# A minibinder at the surface of ribosomal protein L6

Target, 50S ribosomal protein L6: MVIGVTEGFTKKLQLVGVGYRAAVKGNVINLSLGFSHPVDHQLPAGITAECPTQTEIVLKGADKQVIGQVAADLRAYRRPEPYKGKGVRYADEVVRTKEAKKK

Starting minibinder, 82 residues: PSPVAAVSAAIDFLERNPNASVEEIRDVMDDVVVGLSGGRQIDLILLVNDEWERMMAAGEGIDHRPLRRFLRRLRRELRRRQ

Structure prediction before any mutation:
């Protein structure tokens, strides 16, 4: 694999909470997270986003570290609470798969 | 918790607390969304969000009858999917 080596990286987030929703207009992600105002998050160059449903965000780009930072920034608007898990969370759930079901 | 159980608890709460604040109702509806998410009922979560937004846009501070009716329909649908 020579040029552009990767098709890009993806990172998926989920919004958990009533009335939480995300939408994408161009390179701005609009979030409704229960605040008195919506959140508009500007995507950096080279990162695109889409929302397959109002409760899911898929980030795509060629730079894995930038994608990771954007995902972390989005999650930080409403970190998942420890009890119910309400908030913005990473959808891959690798931690959950490798820890909970094996025990 | 099962989606049916979460929805049932929300219905019981609203019936017992006709004067519940918006924040109290939000807490219960959060439990509904969590239950639906765990049961992978994503399409139903979208309907819940639509109903929630409709209630909030109407400015209803005290009349929760439309939400109760919606939740009963939701529970019937969840039971049918079982």
């Amino acid at each position: 694999m020579v040029i552009g080596v990767t098709e890009g990286f993806t990172k998926k987030l989920q919004l958990v909470g009533v009335g939480y929703r995300a939408a994408v207009k161009g390179n701005v992600i609009n979030l409704s997270l229960g605040f008195s105002h919506p959140v508009d998050h500007q995507l950096p160059a080279g990162i695109t986003a889409e929302c397959p449903t109002q409760t899911e965000i898929v980030l795509k780009g060629a730079d894995k570290q930038v994608i990771g930072q954007v995902a972390a920034d989005l999650r930080a608007y409403r970190r998942p609470e420890p009890y119910k898990g309400k908030g913005v969370r990473y959808a891959d759930e690798v931690v959950r798969t490798k820890e909970a079901k094996k025990k | 918790p099962s989606p049916v159980a979460a929805v049932s608890a929300a219905i019981d709460f609203l019936e017992r607390n006709p004067n519940a604040s918006v924040e109290e109702i939000r807490d219960v509806m959060d439990d509904v969304v969590v239950g639906l998410s765990g049961g992978r009922q994503i399409d139903l979560i979208l309907l819940v969000n639509d109903e929630w937004e409709r209630m909030m846009a109407a400015g209803e501070g005290i009349d929760h009858r439309p939400l109760r009716r919606f939740l009963r329909r939701l529970r019937r649908e969840l039971r049918r999917r079982q």

The site centred on the target's G17–V18–G19–Y20 loop, which offered a hydrophobic side chain and backbone groups for hydrogen bonding. Around it lay the target's Q14–V16 strand, its polar T53–T55 loop, and the basic R21, K84 and K86. The binder met this surface with helices 2 and 3.

All structures were computed, and every verdict on binding came from prediction rather than measurement. Each round made swaps in the parent, the best design up to that point.

## Around the target's V18

Round 1 combined D27→N in helix 2 with I42→V in helix 3, and predicted affinity was lower. Binder D27 had only grazed target K84, as I42 had target T53 and T55. The variant could not be placed reliably, and such faint contacts did little to explain why.

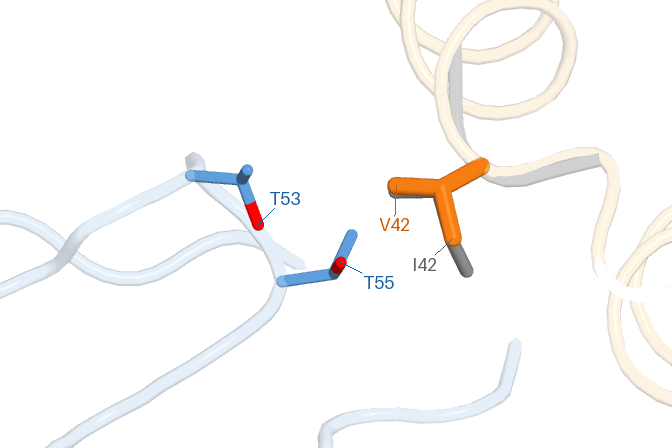
I42→V laid onto the parent's pose near target T53 and T55, with the old side chain gray, the new one orange and target residues blue. Each close-up shows one of several predicted models, with close polar atoms joined by dashes; the text counts only contacts that most of the models share.

With D27→Y and W52→V in round 2, computed binding went down. Binder W52, in helix 3, had rested against target V18, and the much smaller valine may have lacked its reach. No dependable pose emerged, however, and losing the acid near target K84 could also have mattered.

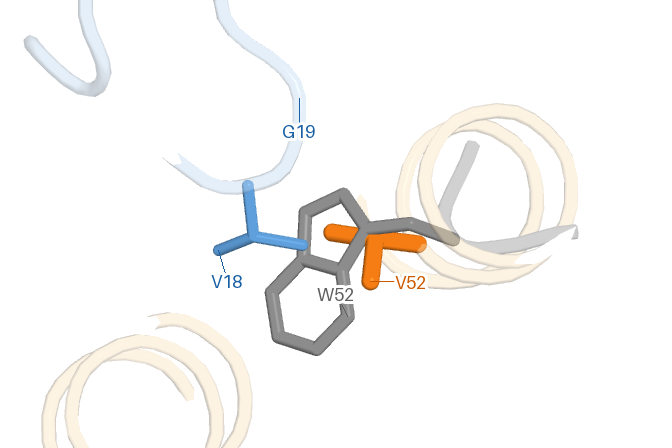
W52→V beside target V18 and G19.

Round 3 made W52→L alone, and the modelled interaction got much weaker, leaving the binder's placement uncertain. Since leucine is also hydrophobic, the result suggested that covering target V18 depended on the breadth of the tryptophan ring.

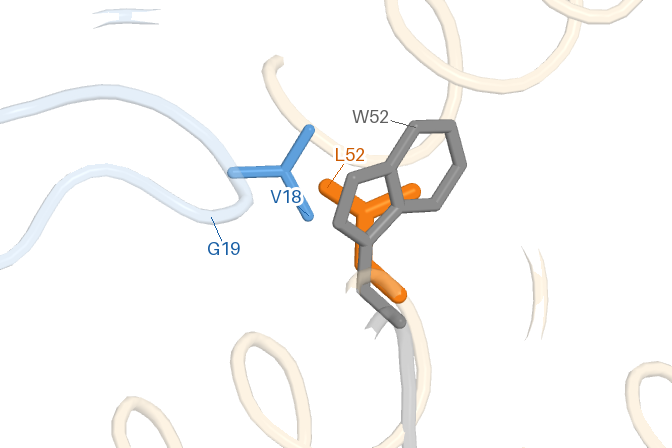
W52→L laid onto the parent's pose near target V18 and G19.

After V33→Q and L46→E in round 4, the design was less likely to bind, by the model. Binder V33 in helix 2 had nestled against target G17 and V18, and L46 in helix 3 against target T53. Both swaps put polar groups in place of hydrocarbon, but without a trustworthy pose neither could be singled out.

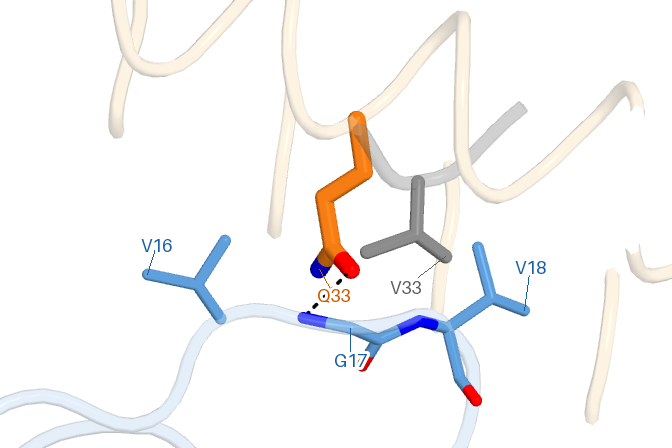
V33→Q beside target V16, G17 and V18.

## The strand and the neighbouring loops

Round 5 paired S37→L with I42→T, and predicted affinity was much higher. Binder S37 in helix 2 had made no lasting contact, whereas L37 lay against target Q14. At position 42, threonine still brushed target T53 but no longer T55. The leucine may have helped by extending the packed surface onto the strand, though neither swap was tested alone. The variant became the parent.

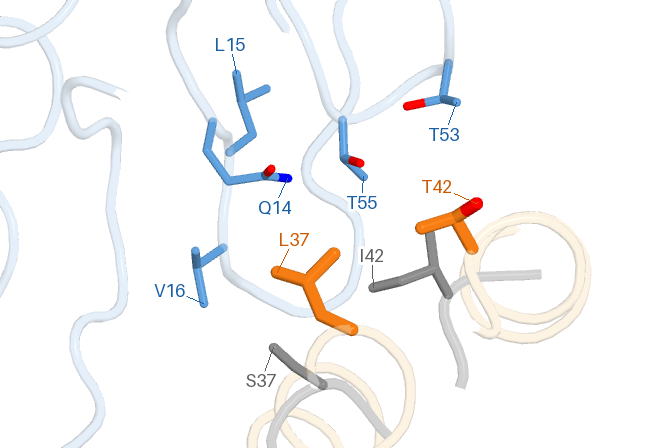
S37→L and I42→T with target Q14, L15, V16, T53 and T55.

Round 6 brought V33→L and E53→H, and computed binding went down sharply, with no reliable pose. Leucine may have been too bulky for the place V33 held against target G17 and V18. Histidine, usually neutral, was also an unlikely substitute in the salt bridge from binder E53 in helix 3 to target R21.

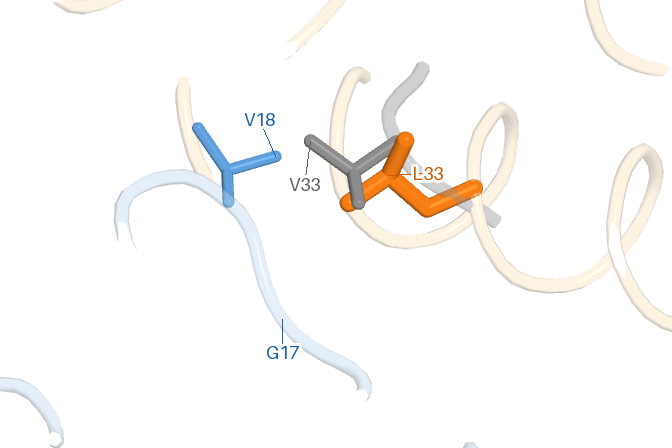
V33→L beside target G17 and V18.

D27→I and E53→V, in round 7, made the modelled interaction far weaker. In this parent, binder D27 formed a salt bridge and a backbone hydrogen bond with target K84, while E53 paired with target R21. Hydrophobic side chains could complement neither charge, which may explain why no convincing complex was found.

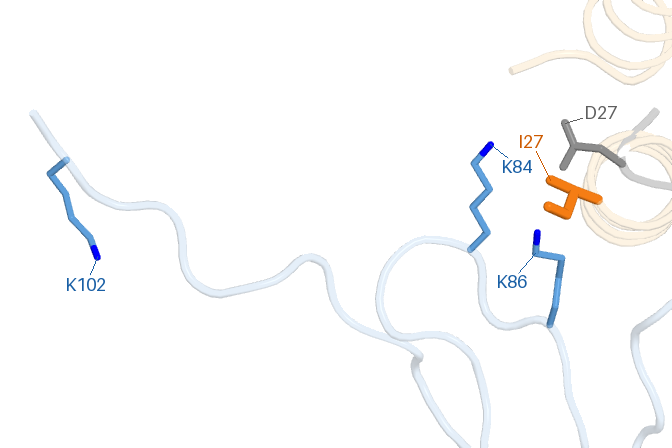
D27→I with target K84, K86 and K102.

In round 8, V33→S alone gave a lower predicted affinity. Serine kept the contact with target V18 but lost G17, and binder L37 also stopped packing against target Q14. Valine's compact, branched shape appeared to help seat helix 2, a reading consistent with the earlier glutamine and leucine variants.

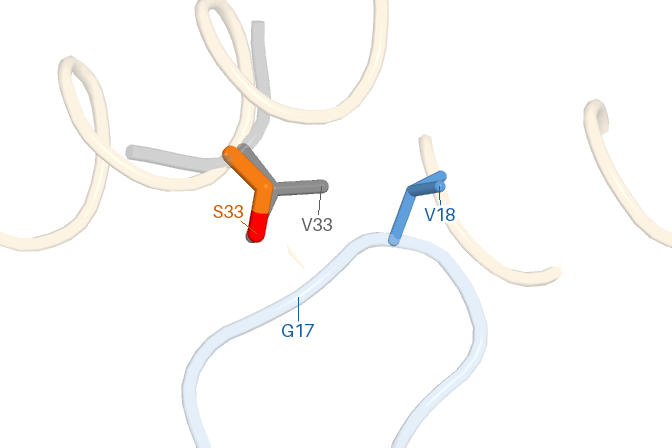
V33→S beside target G17 and V18.

Round 9 introduced L46→Q, and computed binding went up. In this background both side chains leaned on target Q54, so the contacts did not explain the gain. An amide may simply have suited this polar edge better than a hydrocarbon. Q46 was carried forward.

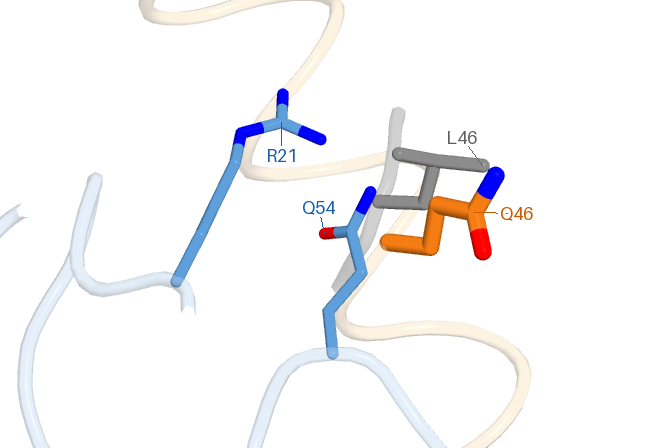
L46→Q with target R21 and Q54.

## The loop backbone and its basic border

With D30→N and N49→V, the round 10 design was far less likely to bind, by the model. Binder D30 in helix 2 had hydrogen-bonded to the backbone of target V18 and lain against K86 in a salt bridge. Binder N49 in helix 3 had hydrogen-bonded to the backbone of target G19 and Y20. Asparagine lacked the charge of the first, and valine the amide of the second. Either loss could have left the variant without a settled pose.

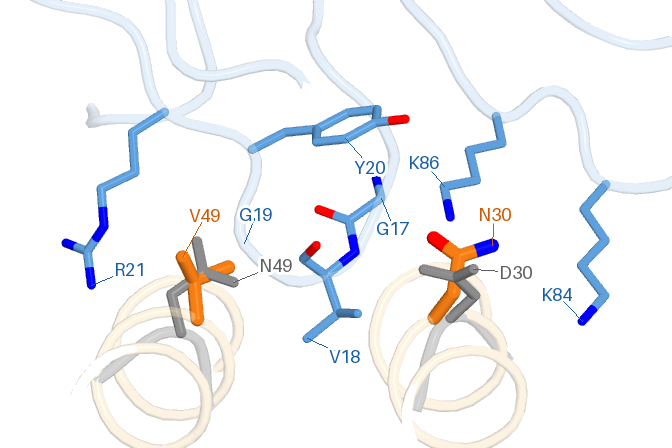
N49→V and D30→N laid onto the parent's pose near target G17 through R21, K84 and K86.

Round 11 put V34→D and L37→R into helix 2, and predicted affinity was much lower. Binder V34 had skimmed target V16 and K84, but D34 found no steady partner. R37 traded the leucine's packing on target Q14 for glancing contacts with L15, V16 and G17, and binder V33 lost its hold on G17. Charge at one or both positions may have disturbed the fit of the helix.

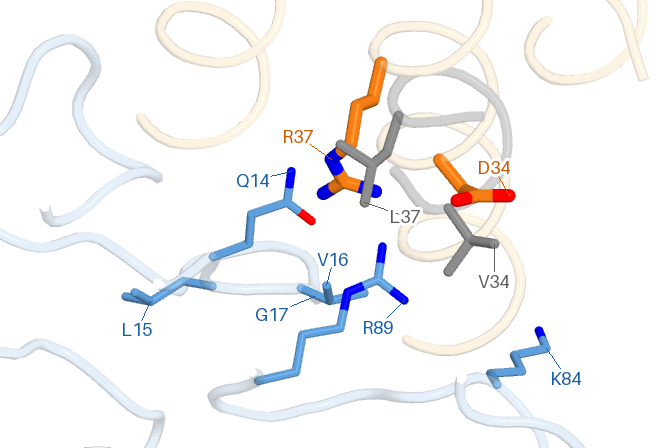
L37→R and V34→D with target Q14 through G17, K84 and R89.

After M29→D and D31→Y in round 12, the modelled interaction got much weaker, and the pose was uncertain. These helix 2 swaps put a charge where binder M29 had covered target V18 and removed the one by which D31 had paired with target K84. Each was a plausible chemical mismatch, but their effects could not be separated.

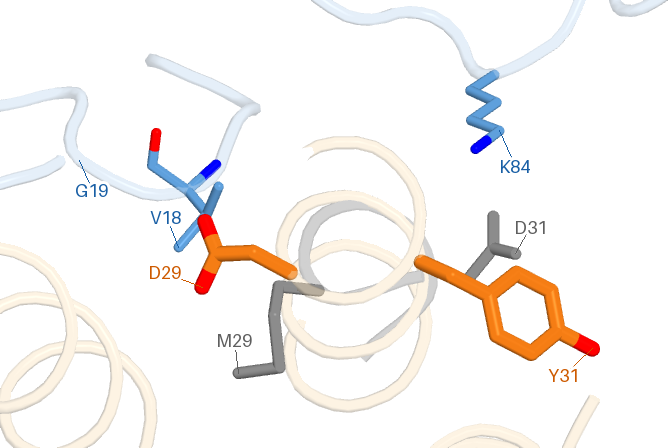
M29→D and D31→Y laid onto the parent's pose near target V18, G19 and K84.

## From the T53–T55 loop to the lysines

Round 13 joined G39→A in helix 2 with I45→V in helix 3, and the modelled interaction got stronger. Position 39 had no steady target contact before or after, and V45 brushed target T55 as I45 had. Elsewhere, binder L37 gained packing against target V16. Alanine favors helices more than glycine does, so an indirect effect on helix shape was possible, but neither swap was isolated. Both entered the parent.

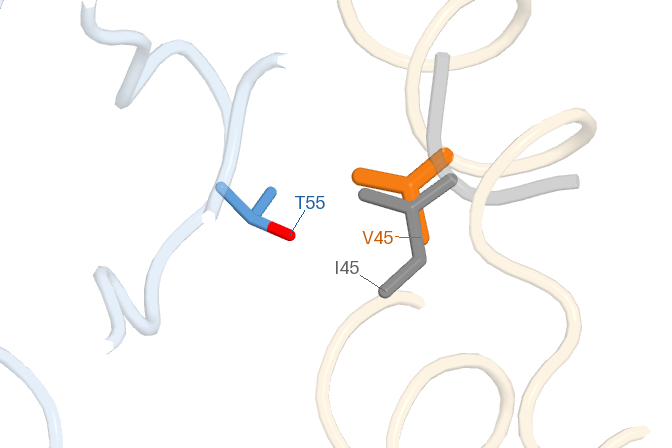
I45→V beside target T55.

Q46→Y followed in round 14, and computed binding went down. Where glutamine had rested on target Q54, tyrosine lay against both T53 and Q54 and hydrogen-bonded to the Q54 backbone. These added contacts did not account for the decline, although the large ring may have been costly to accommodate.

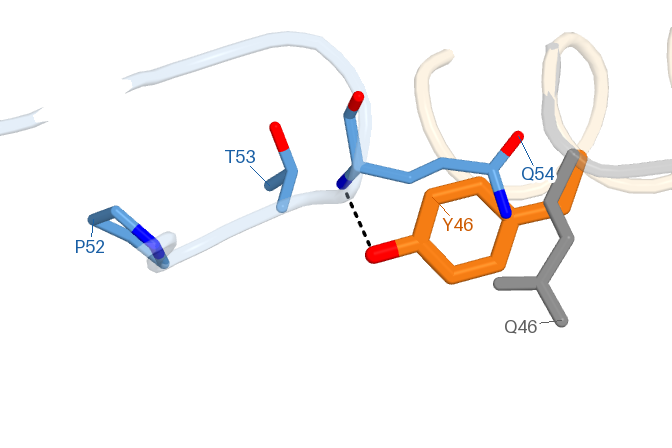
Q46→Y with target P52, T53 and Q54.

Round 15 restored the starting residue through Q46→L, and predicted affinity was lower. The contact with target Q54 persisted and again offered no explanation. Together with round 9, this showed glutamine preferred over leucine in two backgrounds.

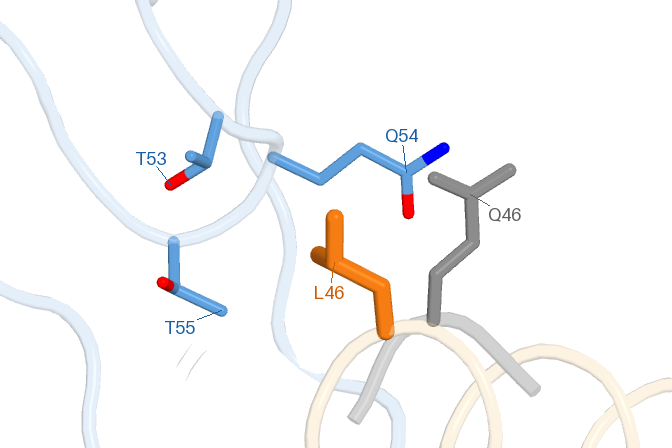
Q46→L with target T53, Q54 and T55.

In round 16, D30→A and T42→L left the design much less likely to bind, by the model, and without a credible pose. Alanine could reproduce neither the aspartate's hydrogen bond to target V18 nor its salt bridge with K86. Leucine may also have crowded target T53, against which binder T42 now packed.

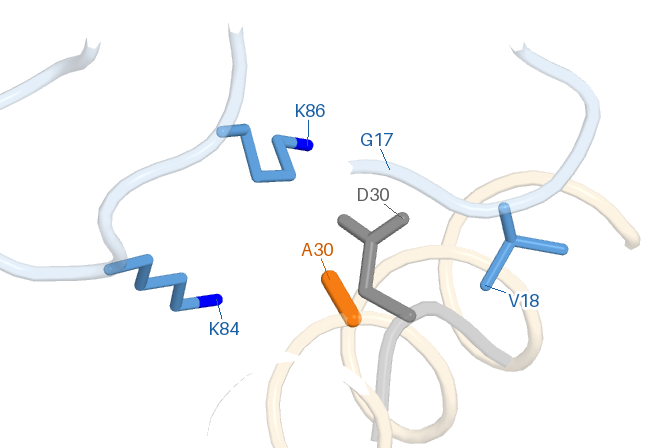
D30→A with target G17, V18, K84 and K86.

Round 17 made D30→Q alone, and computed binding went down steeply. Glutamine retained the hydrogen bond to the backbone of target V18 and lay against K84 and K86, but the salt bridge was gone. Together with the asparagine and alanine variants, this pointed to a need for negative charge, though glutamine's extra length may have contributed.

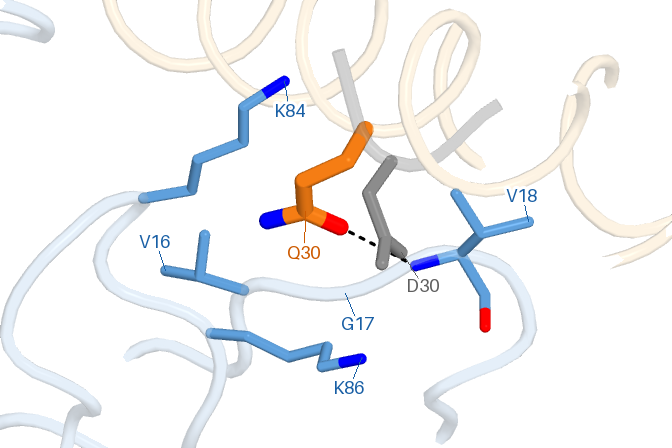
D30→Q with target V16, G17, V18, K84 and K86.

## The interface as a whole

The best design came from round 13 and carried S37→L, G39→A, I42→T, I45→V and L46→Q. Its predicted affinity was far higher than that of the starting design, and its interface was modelled with confidence.

Final minibinder: PSPVAAVSAAIDFLERNPNASVEEIRDVMDDVVVGLLGARQTDLVQLVNDEWERMMAAGEGIDHRPLRRFLRRLRRELRRRQ

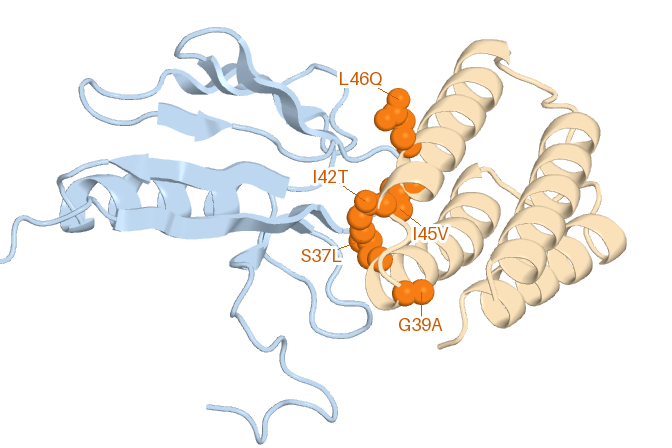
The final complex, with the target pale blue, the binder pale orange and side chains that differ from the start as orange spheres.

The predictions favored a hydrophobic cradle for target V18, built from binder M29, a compact V33 and a broad aromatic W52, with D30 and N49 hydrogen-bonding to the loop's backbone. Binder acids matched the surrounding positive charges: D27 and D31 met target K84, D30 met K86, and D50 and E53 met R21. Binder R26 remained near the like charge of target K86, a possible repulsion that went untested. At the edges, the favored design set L37 on target V16, a small T42 on T53 and a neutral, polar Q46 on Q54.

Single swaps argued against shrinking binder W52, neutralizing D30, making V33 small and polar, or replacing Q46 with leucine or tyrosine. With less certainty, paired swaps argued against adding charge at binder positions 29, 34 and 37, enlarging V33, removing the N49 amide, or giving up the acids facing target K84 and R21.